# Swapping side chains on a minibinder for a DUF1364 protein

The target is a DUF1364 domain-containing protein from Ralstonia mannitolilytica.

Target sequence: MTYRDRKLLSVIHELPCMNCGIHGMTQAAHRNEGKGMGIKTSDALVAALCVDCHRELDSGKNWLREERRDFWNRMYVKTMQQLIERGLIEVAK

Starting minibinder: QSEEDKEDQKLLAYQFKEMGEDWLERRKKRRERRKKNGTTSEKEDREDEEFLSSFQKIMSTFAKKNGNPDALEAFAARVKQ

Predicted complex (target, then binder):
Amino acid sequence: MTYRDRKLLSVIHELPCMNCGIHGMTQAAHRNEGKGMGIKTSDALVAALCVDCHRELDSGKNWLREERRDFWNRMYVKTMQQLIERGLIEVAK
Amino acid sequence: QSEEDKEDQKLLAYQFKEMGEDWLERRKKRRERRKKNGTTSEKEDREDEEFLSSFQKIMSTFAKKNGNPDALEAFAARVKQ
């Protein structure tokens, strides 16, 4: 793992899939756009998706690029909301 | 805490703001397309509501912690058009 805050990635696995609600199979789905820009301090850009929903995001043929971006963004904000509400991350002040 | 944590917060806030701007633009295009075509989409409306609900809750948390309540109000105004 190249992300400096390993705690974030470990807690993602405890969340249900933000798309389908299944527990126990949740992965950290990184933002596809800009992935080739390397690992930065912003590797907190992950969405909690189960294996199946993650695979559909990465290789689903039925999605326009804009639809894929909209889906990931929606999953990301749901993930962030859960992390904040559960006290799993904090906003530094 | 660490300098890296402060940088992470700044980068995250920037990318979060950029995401909101992108969503507003795409929502506007979706609504304009539907209006032009005389169509509706419960799926698109539901998905936009899901994004908006979560996004605004996160913005509220950022505004409270980072002292930028005007951004939340400005965003809400743009959602109304």

Every structure and outcome here was computed, and none was tested at the bench.

## K6R, S54E and N66M

In the starting binder, Ser54 lay against the target's Val77, Lys78 and Gln81, hydrogen-bonding to the last. Binder Asn66 grazed target Lys93, and Lys6 had no steady partner.

The mutant was far inferior by the score. It could not be placed reliably on the target, leaving no contacts to explain why.

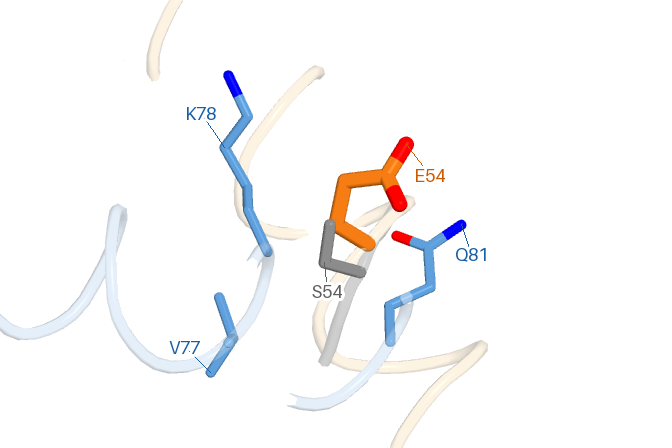
S54E overlaid on the earlier pose near target Val77, Lys78 and Gln81, with the old side chain gray, the new one orange and target residues blue. Throughout, dashed lines are the polar contacts of just the one model drawn; the text follows the consensus of the predictions, so the two can differ.

## L12I, D22Q, S54E and N66M

The swaps at 54 and 66 returned with two others. Binder Leu12 had brushed the target's Tyr76 and Met80, while Asp22 formed a salt bridge with target Arg69 but sat near the like-charged Asp70.

This combination was superior by the score and became the working design. Gln22 rested against target Arg69 and hydrogen-bonded to Asn73, Glu54 paired with target Lys78, and Ile12 reached target Ala44. Met66 made only glancing contact. A neutral amide probably suits position 22, which faces both charges, though no swap was tested alone.

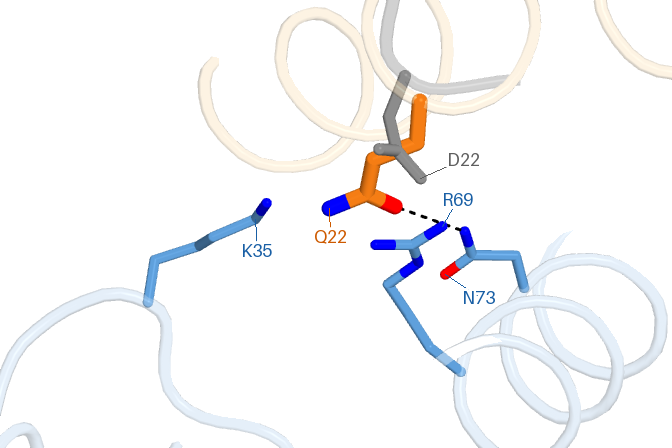
D22Q beside target Lys35, Arg69 and Asn73.

## L11W and K65D

Binder Leu11 only skimmed the target's Ser42 and Leu45, and Lys65 leaned on target Val91.

By the score, the pair was far inferior to the working design, and no dependable pose emerged. Tryptophan may have been too bulky, or aspartate a poor neighbor for valine, but there were no contacts to check either idea.

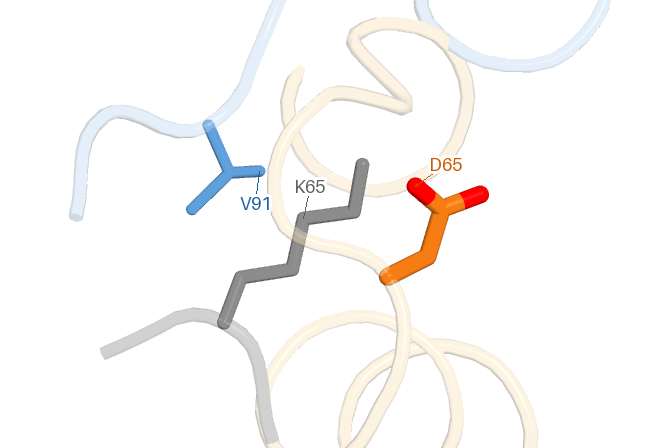
K65D overlaid on the earlier pose beside target Val91.

## K6R, M19Y and F55Y

Binder Met19 nestled among the target's Asn73, Tyr76 and Val77. Phe55 just reached the same valine, and Lys6 still lacked a partner.

The score put this mutant far below the working design, with its placement uncertain. Two tyrosines may have crowded the area around target Val77. Lys6 had also become arginine in the first mutant, so that swap remained a suspect too.

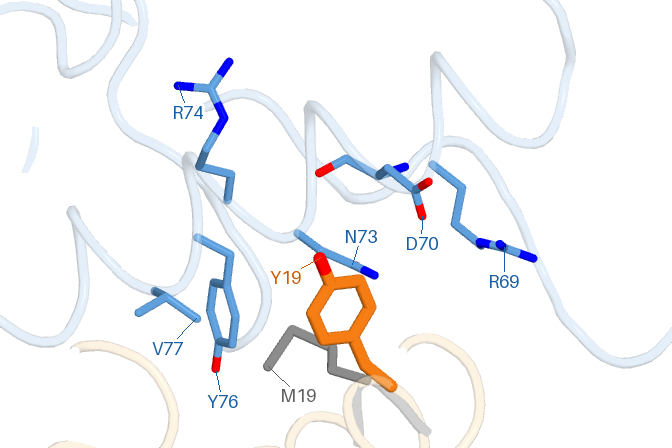
M19Y overlaid on the earlier pose near target Asn73, Tyr76 and Val77.

## Q9M, Q22W, E54W and F62W

On the binder, Gln22 held target Arg69 and Asn73, Glu54 paired with target Lys78, and Phe62 covered target Met80, Ile84 and Val91. Gln9 brushed target Ala92.

The result was far inferior by the score and had no trustworthy pose. Three tryptophans plausibly added more bulk than the interface could hold, while removing two polar partners.

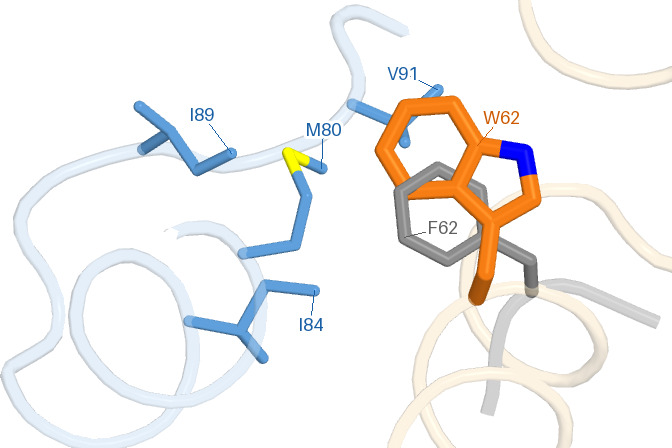
F62W near target Met80, Ile84, Ile89 and Val91.

## E4R, E54A and K65A

These swaps replaced three charged binder residues: Glu4, with no steady contact; Glu54, bridged to target Lys78; and Lys65, resting on target Val91.

Again the mutant proved far inferior by the score. Arg4 found target Thr2 and Ala54 touched target Val77, but the salt bridge was gone and Ala65 reached nothing consistently. The alanines were probably too short to replace what they removed.

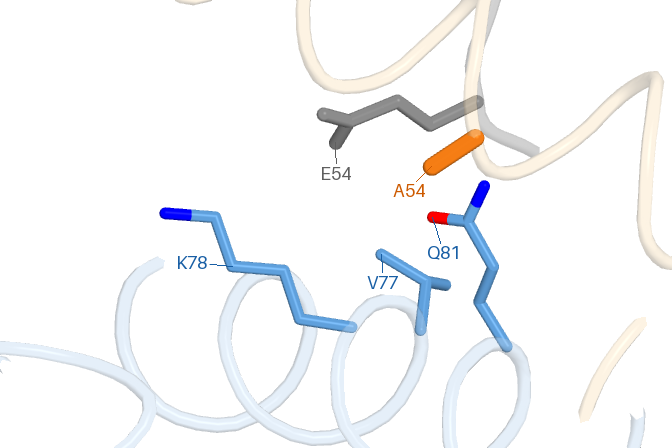
E54A facing target Val77, Lys78 and Gln81.

## D5A, D8L and I58V

Binder Asp8 touched the target's Ala44 while sitting close to the target's own Asp5. Binder Asp5 had no steady contact, and Ile58 lay on target Met80 and Ile84.

Superior by the score, this mutant became the new working design. Leu8 settled on target Tyr3 and Ala44, with binder Glu7 and Leu11 joining it at Tyr3. Ala5 met target Glu90 and Ala92. Val58 contacted target Val77, Met80 and Gln81, making a backbone hydrogen bond with the glutamine. Trading charge repulsion for nonpolar contact likely helped, though the three swaps share the credit.

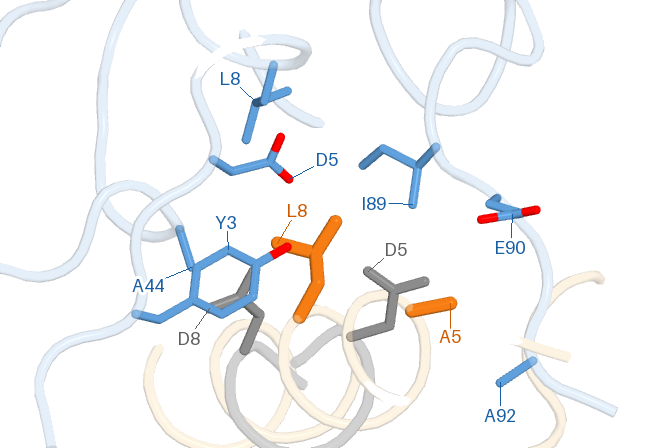
D8L and D5A near target Tyr3, Asp5, Ala44, Glu90 and Ala92.

## E4R, L11I and F16L

Binder Phe16 sat against the target's Tyr76 and Met80, Leu11 touched target Tyr3 and Ala44, and Glu4 grazed that Tyr3.

The mutant was inferior by the score. Arg4 gained a salt bridge with target Asp5 and Ile11 added target Leu45, but Leu16 kept no steady contact, and binder Gln15 lost target Trp72. The missing aromatic ring may have outweighed the gains.

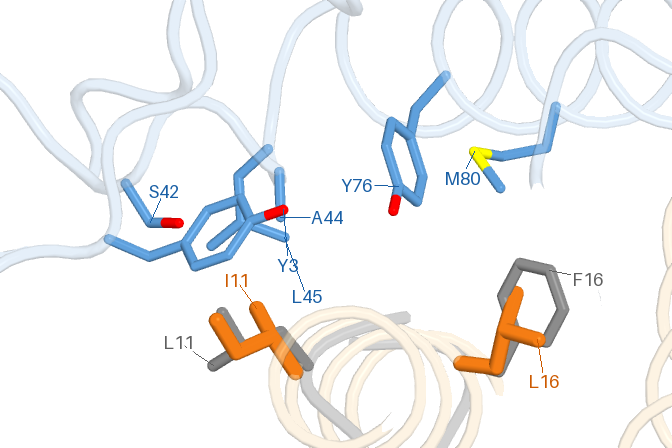
L11I and F16L near target Tyr3, Ala44, Leu45, Tyr76 and Met80.

## F16M and V58I

Both old binder residues touched target Met80. Phe16 also met target Tyr76, and Val58 met target Val77 and Gln81.

This pair also came out inferior by the score. Met16 made no lasting contact, while Ile58 lost Met80 and the backbone hydrogen bond. Binder Lys57 and Thr61 lost their holds on target Gln81 as well. Neither leucine nor methionine had filled in for Phe16, suggesting that its ring supplies the needed reach.

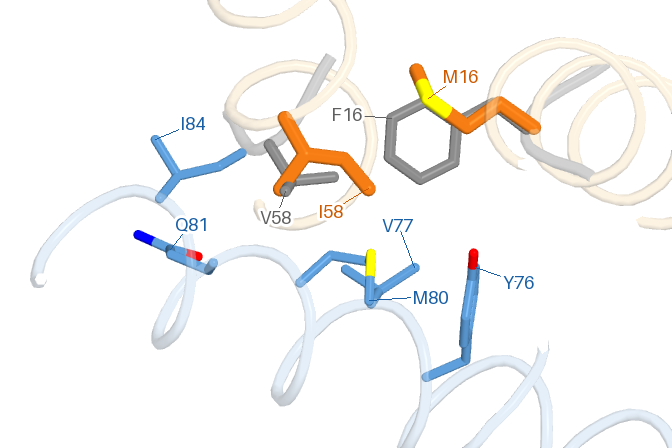
V58I and F16M near target Tyr76, Val77, Met80 and Gln81.

## E4R, L11I and R26L

Binder Arg26 formed a salt bridge with target Asp70. Glu4 and Leu11 sat by target Tyr3, with Leu11 also on Ala44.

The score judged the mutant inferior. Arg4 hydrogen-bonded to the target's backbone and Ile11 again added target Leu45, but Leu26 lay against the acidic target residues Glu66 and Asp70 with no charge to offer. That mismatch may have hurt, although E4R and L11I had now appeared together in two inferior mutants.

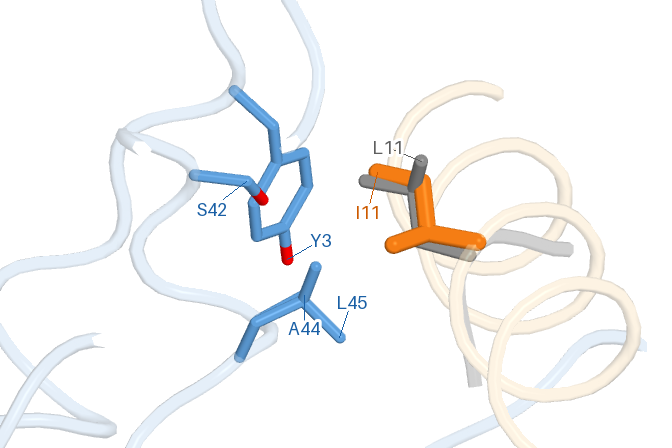
L11I near target Tyr3, Ser42, Ala44 and Leu45.

## E4Y, M19Y, R26Q and K57I

Binder Arg26 and Lys57 made salt bridges with target Asp70 and Glu85, respectively. Met19 contacted target Asn73, Tyr76 and Val77, and Glu4 skimmed target Tyr3.

Far inferior by the score, the mutant had no reliable placement. It removed the binder's side of both bridges, and it was the second with Tyr19 to lose its pose, hinting that a ring fits poorly there.

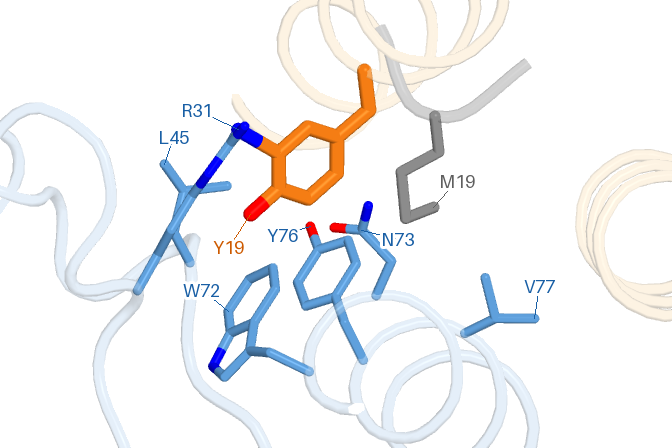
M19Y near target Trp72, Asn73, Tyr76 and Val77.

## Q15S, E54S, T61Q and K65L

Binder Gln15 hydrogen-bonded to the target's Arg31 and lay against Leu45, Trp72 and Tyr76. Glu54 paired with target Lys78, Thr61 hydrogen-bonded to target Gln81, and both Thr61 and Lys65 touched target Ile84.

The score rated this set far inferior. Ser15 barely reached its neighbors, and Gln61 lost the hydrogen bond. Ser54 bonded to target Gln81 instead of bridging to Lys78, while Leu65 met target Val91 and Ala92. Those new contacts apparently could not offset the lost polar anchors.

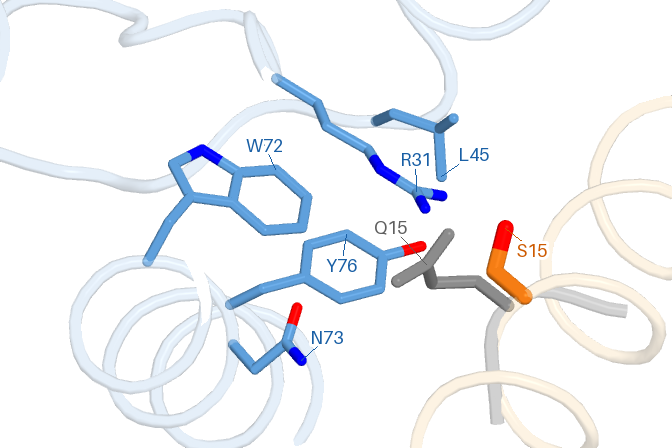
Q15S near target Arg31, Leu45, Trp72 and Tyr76.

## I12T, Q22N, R26Y and F51Y

Binder Ile12 touched target Met80, Gln22 held target Arg69 and Asn73, and Arg26 bridged to target Asp70. Phe51 spanned target Asn73, Arg74 and Val77.

Here too the outcome was far inferior by the score. The shorter Thr12 and Asn22 only grazed the target, Tyr26 touched Glu66 and Asp70 without a salt bridge, and Tyr51 kept only Arg74. Even chemically similar replacements seemed to loosen the fit.

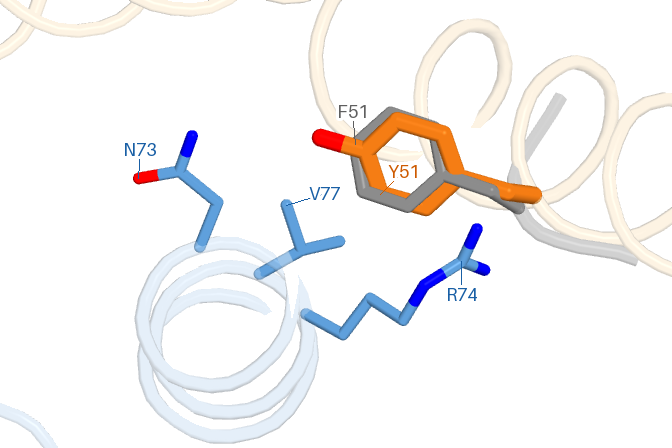
F51Y near target Asn73, Arg74 and Val77.

## Q9S and Q15E

Binder Gln9 brushed the target's Val91 and Ala92, while Gln15 bonded to target Arg31 and touched Leu45, Trp72 and Tyr76.

The mutant was about level by the score, so the working design stayed. Ser9 hydrogen-bonded to the backbone of target Ala92. Glu15 formed a salt bridge with Arg31 but lost Trp72, and binder Glu18 gave up its own bridge to that arginine. One charge pair may simply have replaced another.

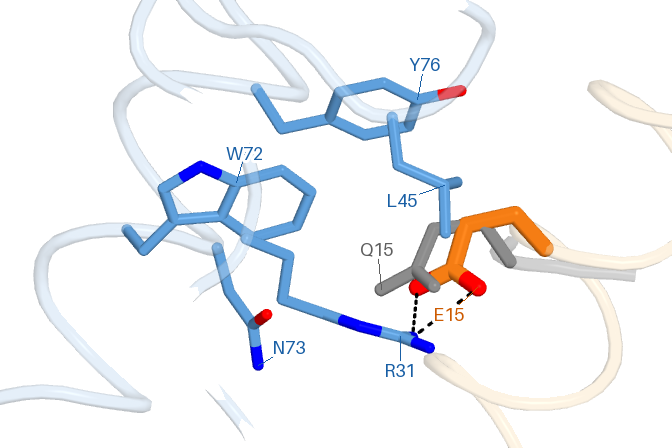
Q15E near target Arg31, Leu45, Trp72 and Tyr76.

## Q9S and M19I

The swap at binder Gln9, beside target Val91 and Ala92, was now paired with one at Met19, which touched target Asn73, Tyr76 and Val77.

This mutant was superior by the score and took over as the working design. Ser9 again bonded to the Ala92 backbone, and Ile19 kept all three of methionine's partners. The stiffer isoleucine may fill that spot more snugly, but its effect was not separated from the serine's.

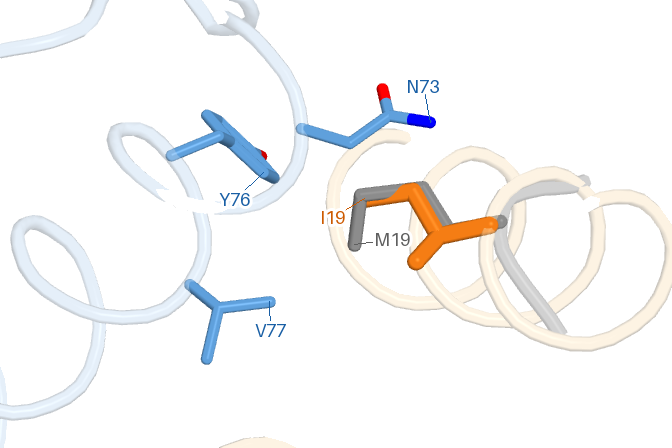
M19I against target Asn73, Tyr76 and Val77.

## Q15L, E50L and K65E

Binder Gln15 still hydrogen-bonded to target Arg31 beside Leu45, Trp72 and Tyr76. Lys65 rested on target Ile84 and Val91, and Glu50 had no steady partner.

By the score the mutant was far inferior. Leu15 kept its neighbors but not the hydrogen bond, Glu65 only skimmed target Ala92, and Leu50 brushed target Lys78. The pose shifted, and binder Gln1, Ala5 and Glu7 lost contacts. Losing either the bond at 15 or the lysine's contacts could have unseated it.

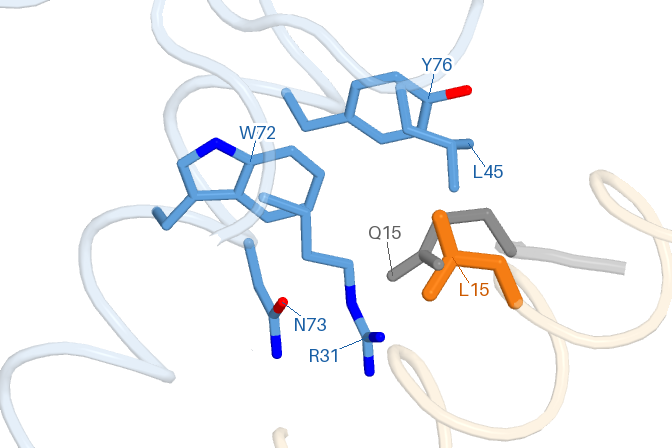
Q15L near target Arg31, Leu45, Trp72 and Tyr76.

## A5D, S9Q, I12M and T61V

Binder Ala5 touched target Glu90, Ser9 bonded to the target's Ala92 backbone, and Ile12 met target Met80. Thr61 bonded to target Gln81 and touched Ile84.

The score found this mutant inferior. Met12 added target Ile89, but Asp5 barely met Glu90, Gln9 lost steady contact, and Val61 kept only Ile84. Binder Lys57 also lost its bridge to target Glu85. The missing polar bonds probably outweighed one extra nonpolar contact.

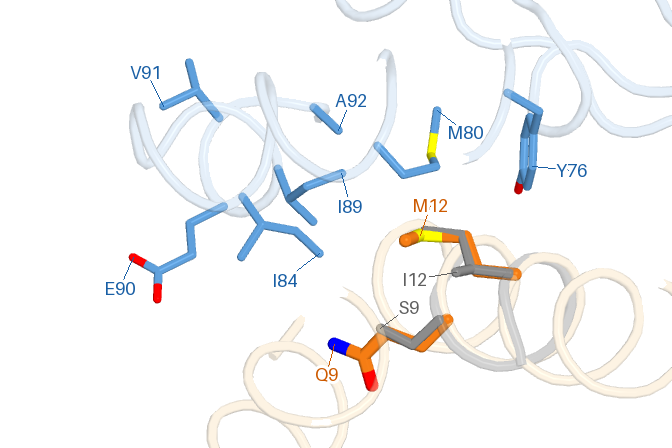
I12M and S9Q near target Met80, Ile89, Val91 and Ala92.

## The final design

The best design overall was the Q9S and M19I mutant, which also carried D5A, D8L, L12I, D22Q, S54E, I58V and N66M. It was far superior to the start by the score, with a confidently predicted interface.

Final sequence: QSEEAKELSKLIAYQFKEIGEQWLERRKKRRERRKKNGTTSEKEDREDEEFLSEFQKVMSTFAKKMGNPDALEAFAARVKQ

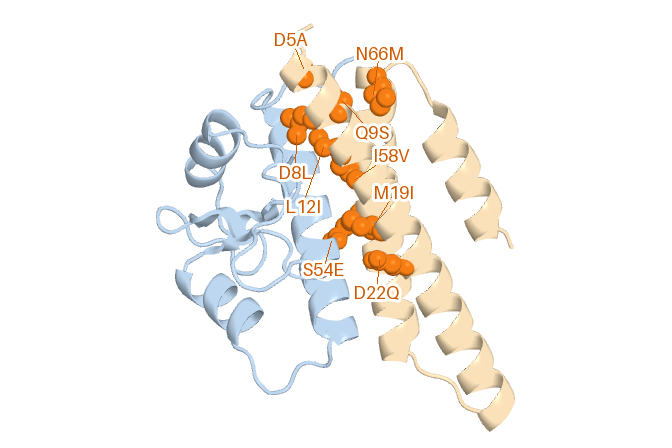
The final complex, with the target pale blue, the binder pale orange and side chains that differ from the start as orange spheres.

## What this target wants

The predictions favored a closely fitted nonpolar core. Binder Ile12, Phe16, Ile19, Phe51 and Val58 covered the target helix around Tyr76, Val77 and Met80, with a ring at 16 and branched side chains at 19 and 58. Binder Leu8 and Leu11 covered target Tyr3 and Ala44, while Phe62 and Lys65 covered target Ile84 and Val91.

Around that core, they favored matched polar partners. Binder Ser9, Gln15, Gln22 and Thr61 hydrogen-bonded to the target's Ala92 backbone, Arg31, Asn73 and Gln81, respectively. Binder Arg26, Glu54 and Lys57 paired with target Asp70, Lys78 and Glu85.

They disfavored added tryptophans, tyrosine at 19, acids at binder positions 5 and 8, and replacing Phe16, Arg26 or Lys65. Since swaps always came in groups, these preferences were inferred from combinations, and any gain in affinity remains a prediction.